The target is a DUF4251 domain-containing protein from Bacteroidota.

Target sequence: MSLRKTMLLLMASLCTYAGAIAQQTPQAKPSVFASYPSTFTISEVTLQKLFALAGSQEAIIDFGNNLVIPCKVIRNETRYANLQTIIIKTTAYNNAMMQVSKITHADRSITYTGRIINENAADGFEIKKTGNGSYQLQKFETDKILEGCFL

Starting minibinder sequence: DEEERFRQTYLEILQLVEQILKRLDDIEIEVKITPDEAAAVQHLYRTGKLNRFLRRFLGANVLSMEVEGDVVIVRVRLADGEVKILRFRRIQ

The predicted pose of the binder on its target:
Amino acid sequence: MSLRKTMLLLMASLCTYAGAIAQQTPQAKPSVFASYPSTFTISEVTLQKLFALAGSQEAIIDFGNNLVIPCKVIRNETRYANLQTIIIKTTAYNNAMMQVSKITHADRSITYTGRIINENAADGFEIKKTGNGSYQLQKFETDKILEGCFL
Amino acid sequence: DEEERFRQTYLEILQLVEQILKRLDDIEIEVKITPDEAAAVQHLYRTGKLNRFLRRFLGANVLSMEVEGDVVIVRVRLADGEVKILRFRRIQ
């Protein structure tokens, strides 16, 4: 198989998409986190501070690597006996939303999980506990991952 | 502007379901939701968007959704074959 034929097949797929004049080509979503590493470690203490914020409270959350988020807490609610969820809007990063859950396990250990995302951006971050117990922000691409989920 | 509000609620519900299924060990859990969130669960189920999201991010499959009074009940089969039951109780 020649590399040229593989490229032509990929171009034909794109041309099929672009050749649908009756189907408007969607405007490309901006990459709002392009200047940040695709993965970097964050402090659990910073995640703990999120859950200390009250509803409607404003704060600035610094995740390191110059990822500084001016936050407004929309909700901070207990949804289930061992599940607390905070939802935060920011004016930064194309008005992103951050949604994080605090989960208290049977052995009393705590896990945080969540995402920084909005539907109008091409990228976002997942908040993930790694195998060694530290936390990372891991960048993901929304336009390829969420294709078909919102259409 | 109503469509934008619903899309924000849809994104919140998708993430909530993912976060519950990813981290909670219980087979069945009950979660408090608003009427708008209950409508979002039903919409996301009916359009197939909930299933596509969970398949993509968790390898999970939505089996069913039922409404019993104030509770929307969603059954999900996880990648390991375990079935979890999410009971979304409307509180307002």
């Amino acid at each position: 198989m020649s590399l040229r034929k593989t490229m032509l097949l990929l171009m034909a797929s794109l041309c099929t998409y672009a050749g649908a004049i009756a189907q408007q080509t969607p405007q490309a979503k901006p990459s709002v986190f392009a200047s940040y590493p695709s993965t970097f470690t964050i402090s659990e203490v910073t995640l703990q501070k999120l859950f200390a914020l009250a509803g409607s409270q404003e704060a600035i959350i610094d995740f390191g690597n110059n990822l500084v988020i001016p936050c407004k807490v929309i909700r901070n609610e207990t949804r289930y006996a061992n599940l607390q969820t905070i939802i935060i809007k920011t004016t930064a990063y194309n008005n992103a939303m951050m949604q994080v859950s605090k989960i208290t396990h049977a052995d009393r250990s705590i896990t945080y999980t969540g995402r920084i995302i909005n539907e109008n951006a091409a990228d976002g971050f997942e908040i993930k506990k790694t195998g060694n117990g530290s936390y990372q922000l891991q960048k993901f691409e929304t336009d390829k991952i969420l294709e078909g989920c919102f259409l | 502007d109503e469509e934008e509000r619903f899309r924000q609620t849809y994104l919140e519900i998708l993430q909530l379901v993912e976060q519950i299924l990813k981290r909670l060990d219980d087979i069945e859990i009950e979660v408090k939701i608003t009427p708008d969130e209950a409508a979002a669960v039903q919409h996301l189920y009916r359009t197939g968007k909930l299933n596509r999201f969970l398949r993509r991010f968790l390898g999970a499959n939505v089996l069913s959704m039922e409404v019993e009074g104030d509770v929307v009940i969603v059954r999900v089969r996880l990648a390991d074959g375990e079935v979890k039951i999410l009971r979304f109780r409307r509180i307002q």

Every structure and outcome described here is a computed prediction, not a measurement.

The D26K+I29N+K49W form of the binder is predicted to grip the target less tightly than the starting design. Binder D26 and I29 both lose hold of target Y80, the pose shifts, and binder Q19 loses its hydrogen bonds. The new tryptophan lies against target I145, L146, C149 and F150, which apparently does not compensate. The starting design remains the parent, the best design so far and the one each candidate is made from.

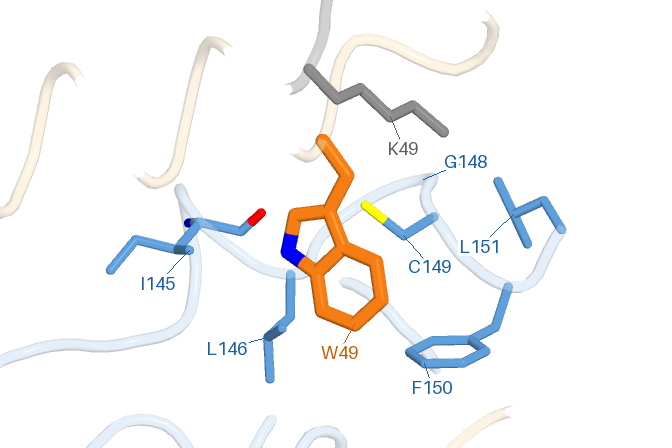
K49W is shown with target I145, L146, C149 and F150, the old side chain in gray, the new one in orange and target residues in blue. These views use one predicted model apiece and draw its polar contacts as dashes; only those that persist from model to model count as bonds in the text.

Against the target, the L24F+I29T+R56V candidate is predicted to perform worse than the parent. Binder V56 makes closer contact with target I145, but positions 24 and 29 let go of target Y80, and position 24 also leaves target I103. The pose shifts again, suggesting that Y80 helps anchor it, though no single edit can be blamed.

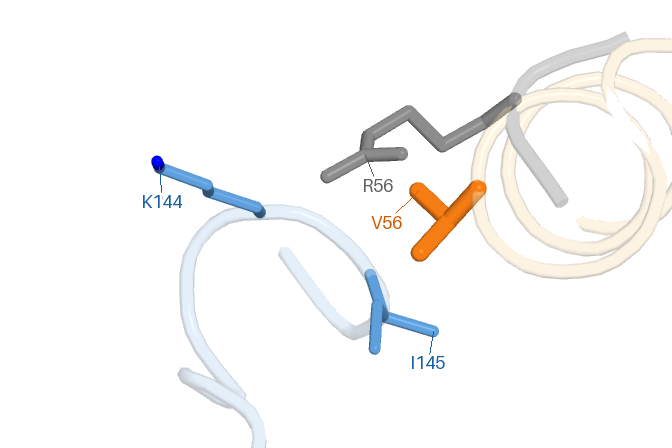
R56V is shown beside target K144 and I145.

For binding to the target, E18D+F53V is predicted to be very harmful. In the parent, binder E18 forms a salt bridge with target R115, and binder F53 rests against target L146. Shorter side chains may fail to reach these partners, but the candidate cannot be placed reliably on the target, so its contacts are unknown.

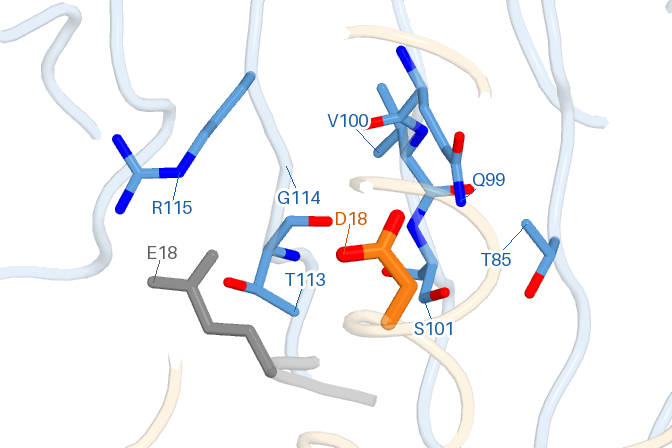
E18D is laid onto the parent's pose, near target Q99, S101, T113 and R115.

With K49A included, the binder is expected to outbind the parent. This position in helix 3 trades contact with target F150 for target C149. Binder Y10 now meets F150, and binder H43 hydrogen-bonds to the C149 backbone. Removing the long, charged lysine plausibly lets the target's terminal loop settle closer. This candidate becomes the parent.

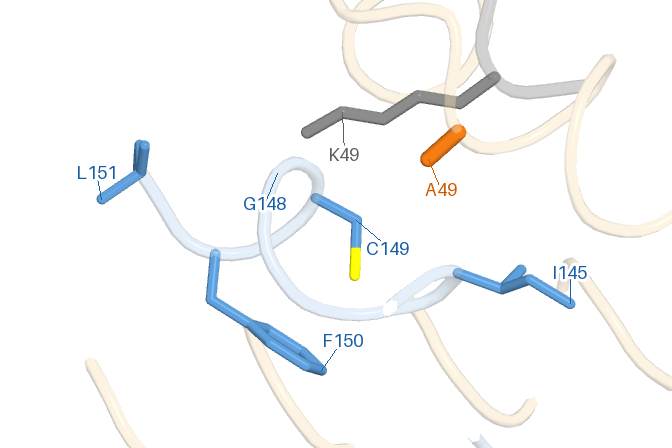
K49A is shown with target I145, G148, C149, F150 and L151.

Effect on affinity, A49G: none expected. Glycine only grazes target G148 and C149, and binder H43 loses its hydrogen bond. In exchange, binder T47 reaches target L151 and binder R52 bonds to the G148 backbone. Either small residue seems acceptable, and the parent keeps alanine.

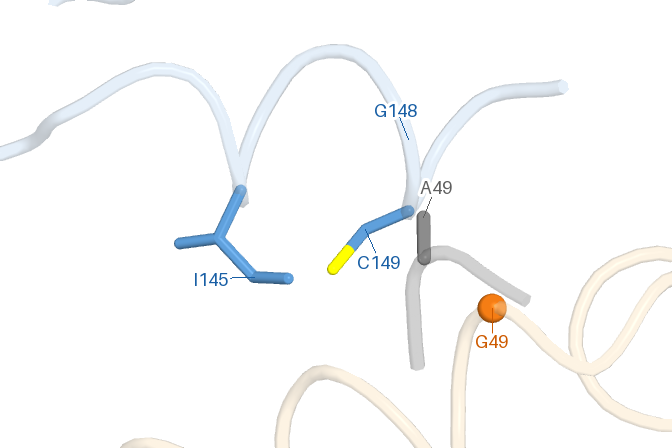
A49G is shown beside target I145, G148 and C149.

The modeled complex suggests that E37D, versus the parent, loosens binding to the target. The shorter acid in helix 2 keeps the salt bridge to target R79 and adds a hydrogen bond to target Y80. However, the pose shifts, and binder R7 loses its salt bridge to target E119. Holding R79 with less reach may pull the rest of the interface out of line.

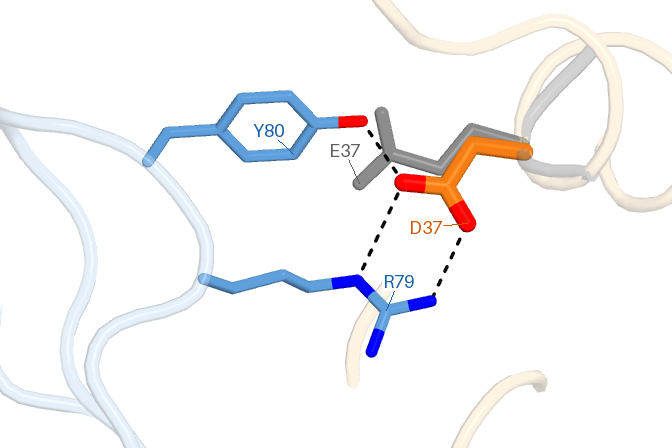
E37D is shown with target R79 and Y80, the parent laid onto the candidate's pose.

The R23Y+D26L form of the binder is predicted to grip the target more tightly. At the end of helix 1, the parent's R23 touches only target I103, whereas tyrosine also covers target T111 and T113. In the following loop, binder L26 replaces a hydrogen bond to target Y80 with nonpolar contact. Both edits plausibly bury more surface, though their contributions cannot be separated, and both are carried forward.

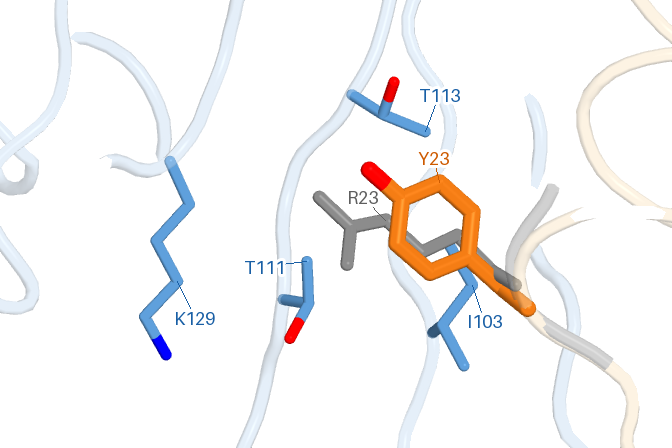
R23Y is shown with target I103, T111, T113 and K129.

Against the target, the R56F candidate is predicted to perform worse than the parent. Both side chains lie against target I145, but only arginine hydrogen-bonds to the backbone of target E141. Phenylalanine's ring cannot donate that bond, which probably explains the difference.

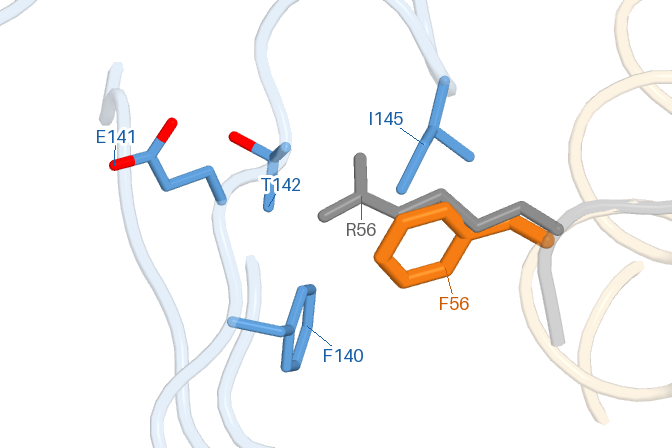
R56F is shown beside target F140, E141, T142 and I145.

For binding to the target, Q8V is predicted to be inconsequential. Glutamine and valine both touch target M97 from helix 1, so this contact does not appear to need a polar group. The parent keeps Q8.

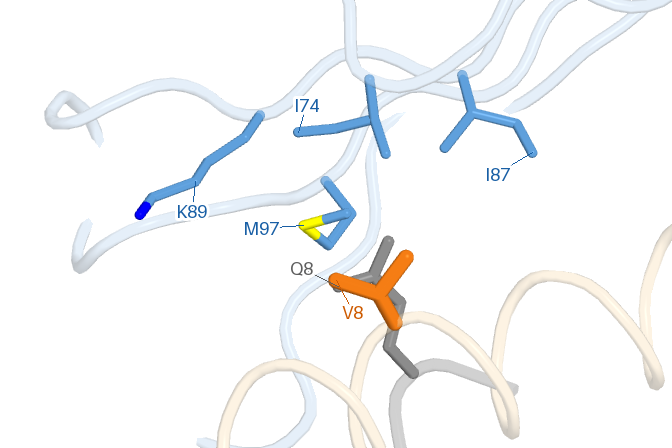
Q8V is shown with target I74, I87, K89 and M97.

With A49F included, the binder is expected to underperform the parent. The ring retains contact with target C149 and extends to target I145 and L146, but binder F53 loses I145 and binder R52 loses its bond to the backbone of target E147. Bulk here seems to gain contacts at its neighbors' expense.

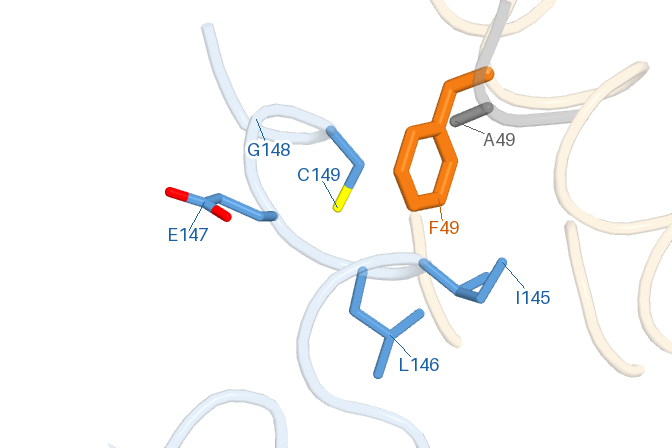
A49F is shown against target residues I145 through C149.

Predicted effect on affinity, K32E: beneficial. This position in strand 1 hydrogen-bonds to target R79 through its backbone in both designs, so the contacts do not explain the gain. A negative charge may simply suit the surroundings of that arginine better than a positive one. K32E joins the parent.

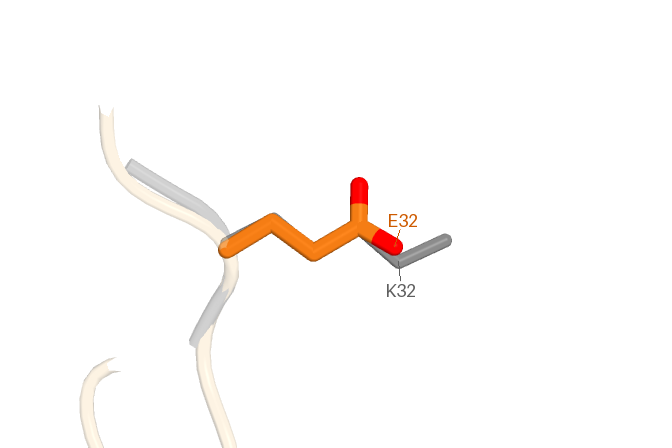
K32E is shown alone, with no target residue close enough to be drawn.

The modeled complex suggests that L11F+E12N, versus the parent, leaves binding about the same. Binder F11 keeps target I117 and L146 but gives up target M97 and F150. Binder N12 loses the salt bridge to target R75 while keeping its contacts with target I87 and Q99. That bridge may be dispensable, unless one edit masks the other, and neither edit is kept.

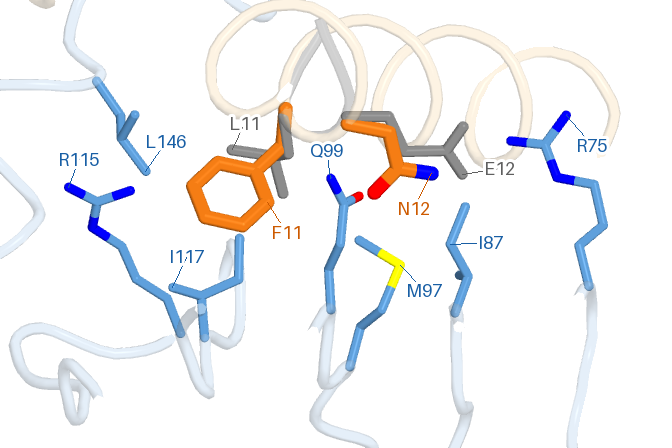
L11F+E12N is shown with target R75, I87, M97, Q99, I117 and L146.

The Q19R+Y23H form of the binder is predicted to grip the target far less tightly. Binder R19 still hydrogen-bonds to target S101 but brings a positive charge close to target R115. The smaller histidine at binder position 23 keeps target I103 and loses T111 and T113. Repulsion and reduced coverage of the target's strands could both contribute.

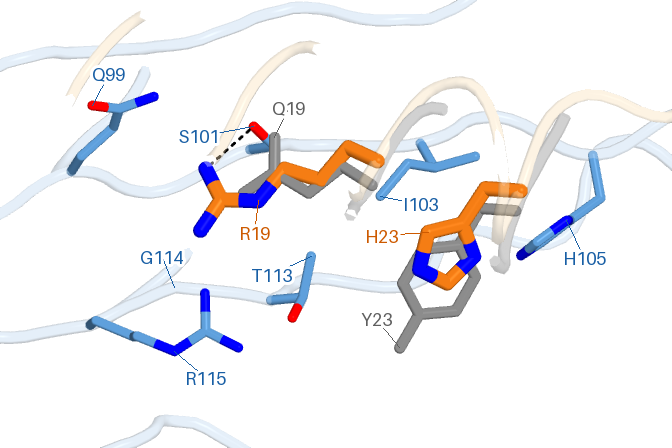
Q19R+Y23H is shown with target S101, I103, H105, T113 and R115.

Against the target, the F53T candidate is predicted to perform worse than the parent. Binder F53 rests against target I145, whereas threonine only brushes I145 and target R115. Binder R52 gains hydrogen bonds to the target backbone, but these apparently cannot replace the large hydrophobic side chain.

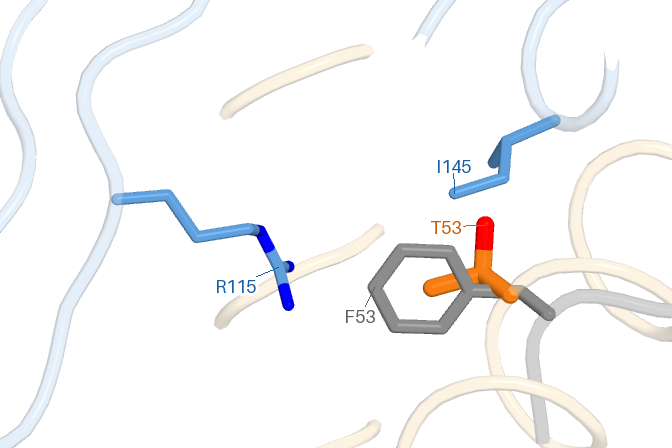
F53T is shown beside target R115 and I145.

For binding to the target, E12Q+E32K+A49G is predicted to be harmful. Binder Q12 loses the salt bridge to target R75, binder K32 still bonds to target R79 through its backbone, and binder G49 scarcely reaches the target. Earlier candidates tolerate both glycine and the loss of that bridge, so undoing K32E is a likely contributor, though it is not isolated here.

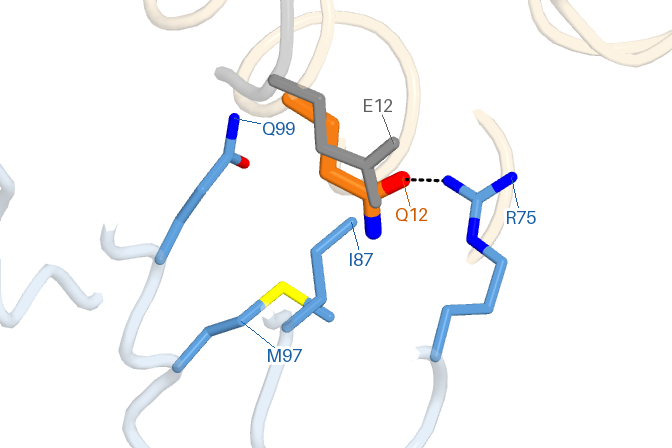
E12Q is shown with target R75, I87, M97 and Q99.

With Q19D+A49G+F57R included, the binder is expected to outbind the parent. Binder D19 keeps the hydrogen bond to target S101 and adds negative charge in the region of target R115. Binder R57 trades the ring's contact with R115 for a salt bridge to target E126, despite lying near the positive charges of target R115 and K128. Binder G49 makes little contact and is neutral when tried alone, so the charged edits probably supply the gain. All three are carried forward.

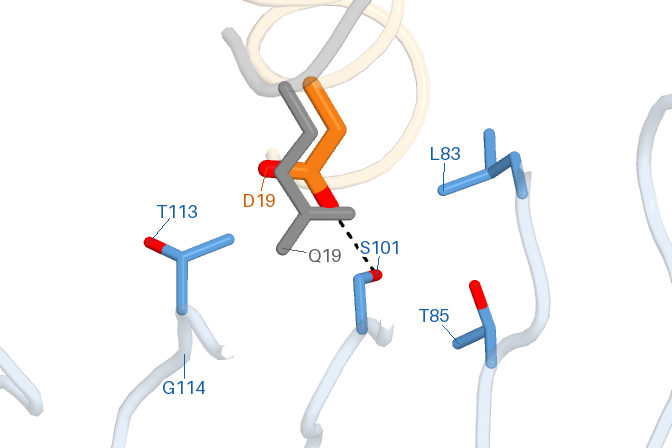
Q19D is shown with target L83, T85, S101, T113 and G114.

Predicted effect on affinity, D19L: detrimental. Leucine touches target L83, S101 and I103 but cannot hydrogen-bond to the serine. This site seems to value a polar partner over added nonpolar contact, and the parent keeps D19.

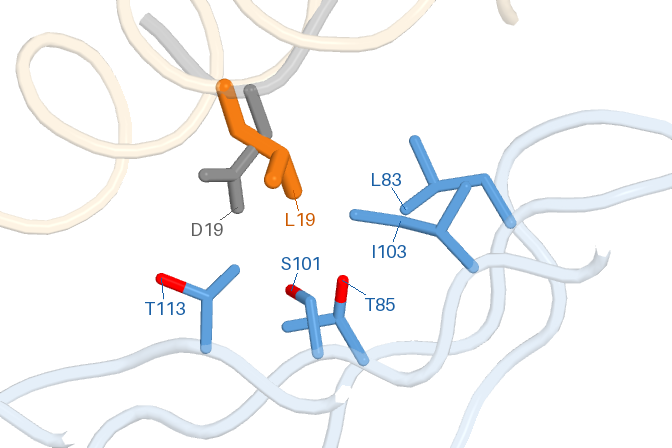
D19L is shown with target L83, T85, S101, I103 and T113.

The best design overall is the starting sequence with Q19D+R23Y+D26L+K32E+K49G+F57R. It is predicted to bind far better than the start, with a confidently modeled interface.

Final binder sequence: DEEERFRQTYLEILQLVEDILKYLDLIEIEVEITPDEAAAVQHLYRTGGLNRFLRRRLGANVLSMEVEGDVVIVRVRLADGEVKILRFRRIQ

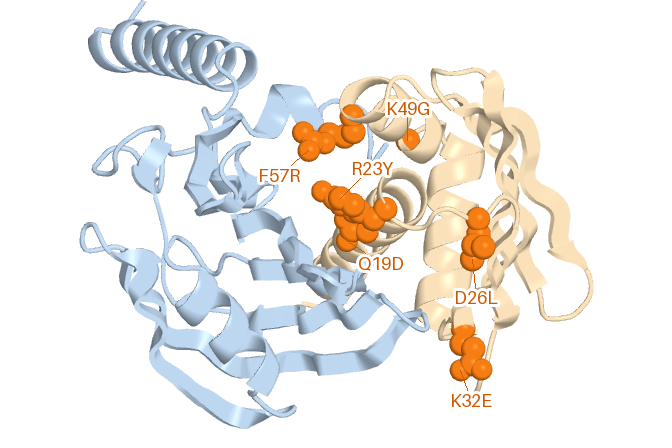
The whole final complex is shown with the target in pale blue, the binder in pale orange and side chains that differ from the start as orange spheres.

The predictions favor a binder that lays helix 1 across the target's strands while holding both the R79 and Y80 region and the terminal segment from I145 to F150. Along that helix, they favor aspartate at position 19 to hydrogen-bond with target S101, and tyrosine at 23 to cover target I103, T111 and T113. The best design also retains E18 opposite target R115, while binder positions 8, 11 and 12 tolerate some change. Around target Y80, the preference is for aliphatic side chains at binder positions 24, 26 and 29, with glutamates at 32 and 37 near target R79. In helix 3, it is for alanine or glycine at 49, a large hydrophobic residue at 53, arginine at 56 to bond with the target backbone, and arginine at 57 opposite target E126.

The predictions disfavor bulk at binder position 49, leucine at 19, a shorter acid at 37, a small polar residue at 53 and phenylalanine at 56. They also argue against positive charge at 19 and against releasing target Y80. Those last points, like the preferences at binder positions 18, 23, 24, 26, 29 and 57, rest on combined edits and are less certain.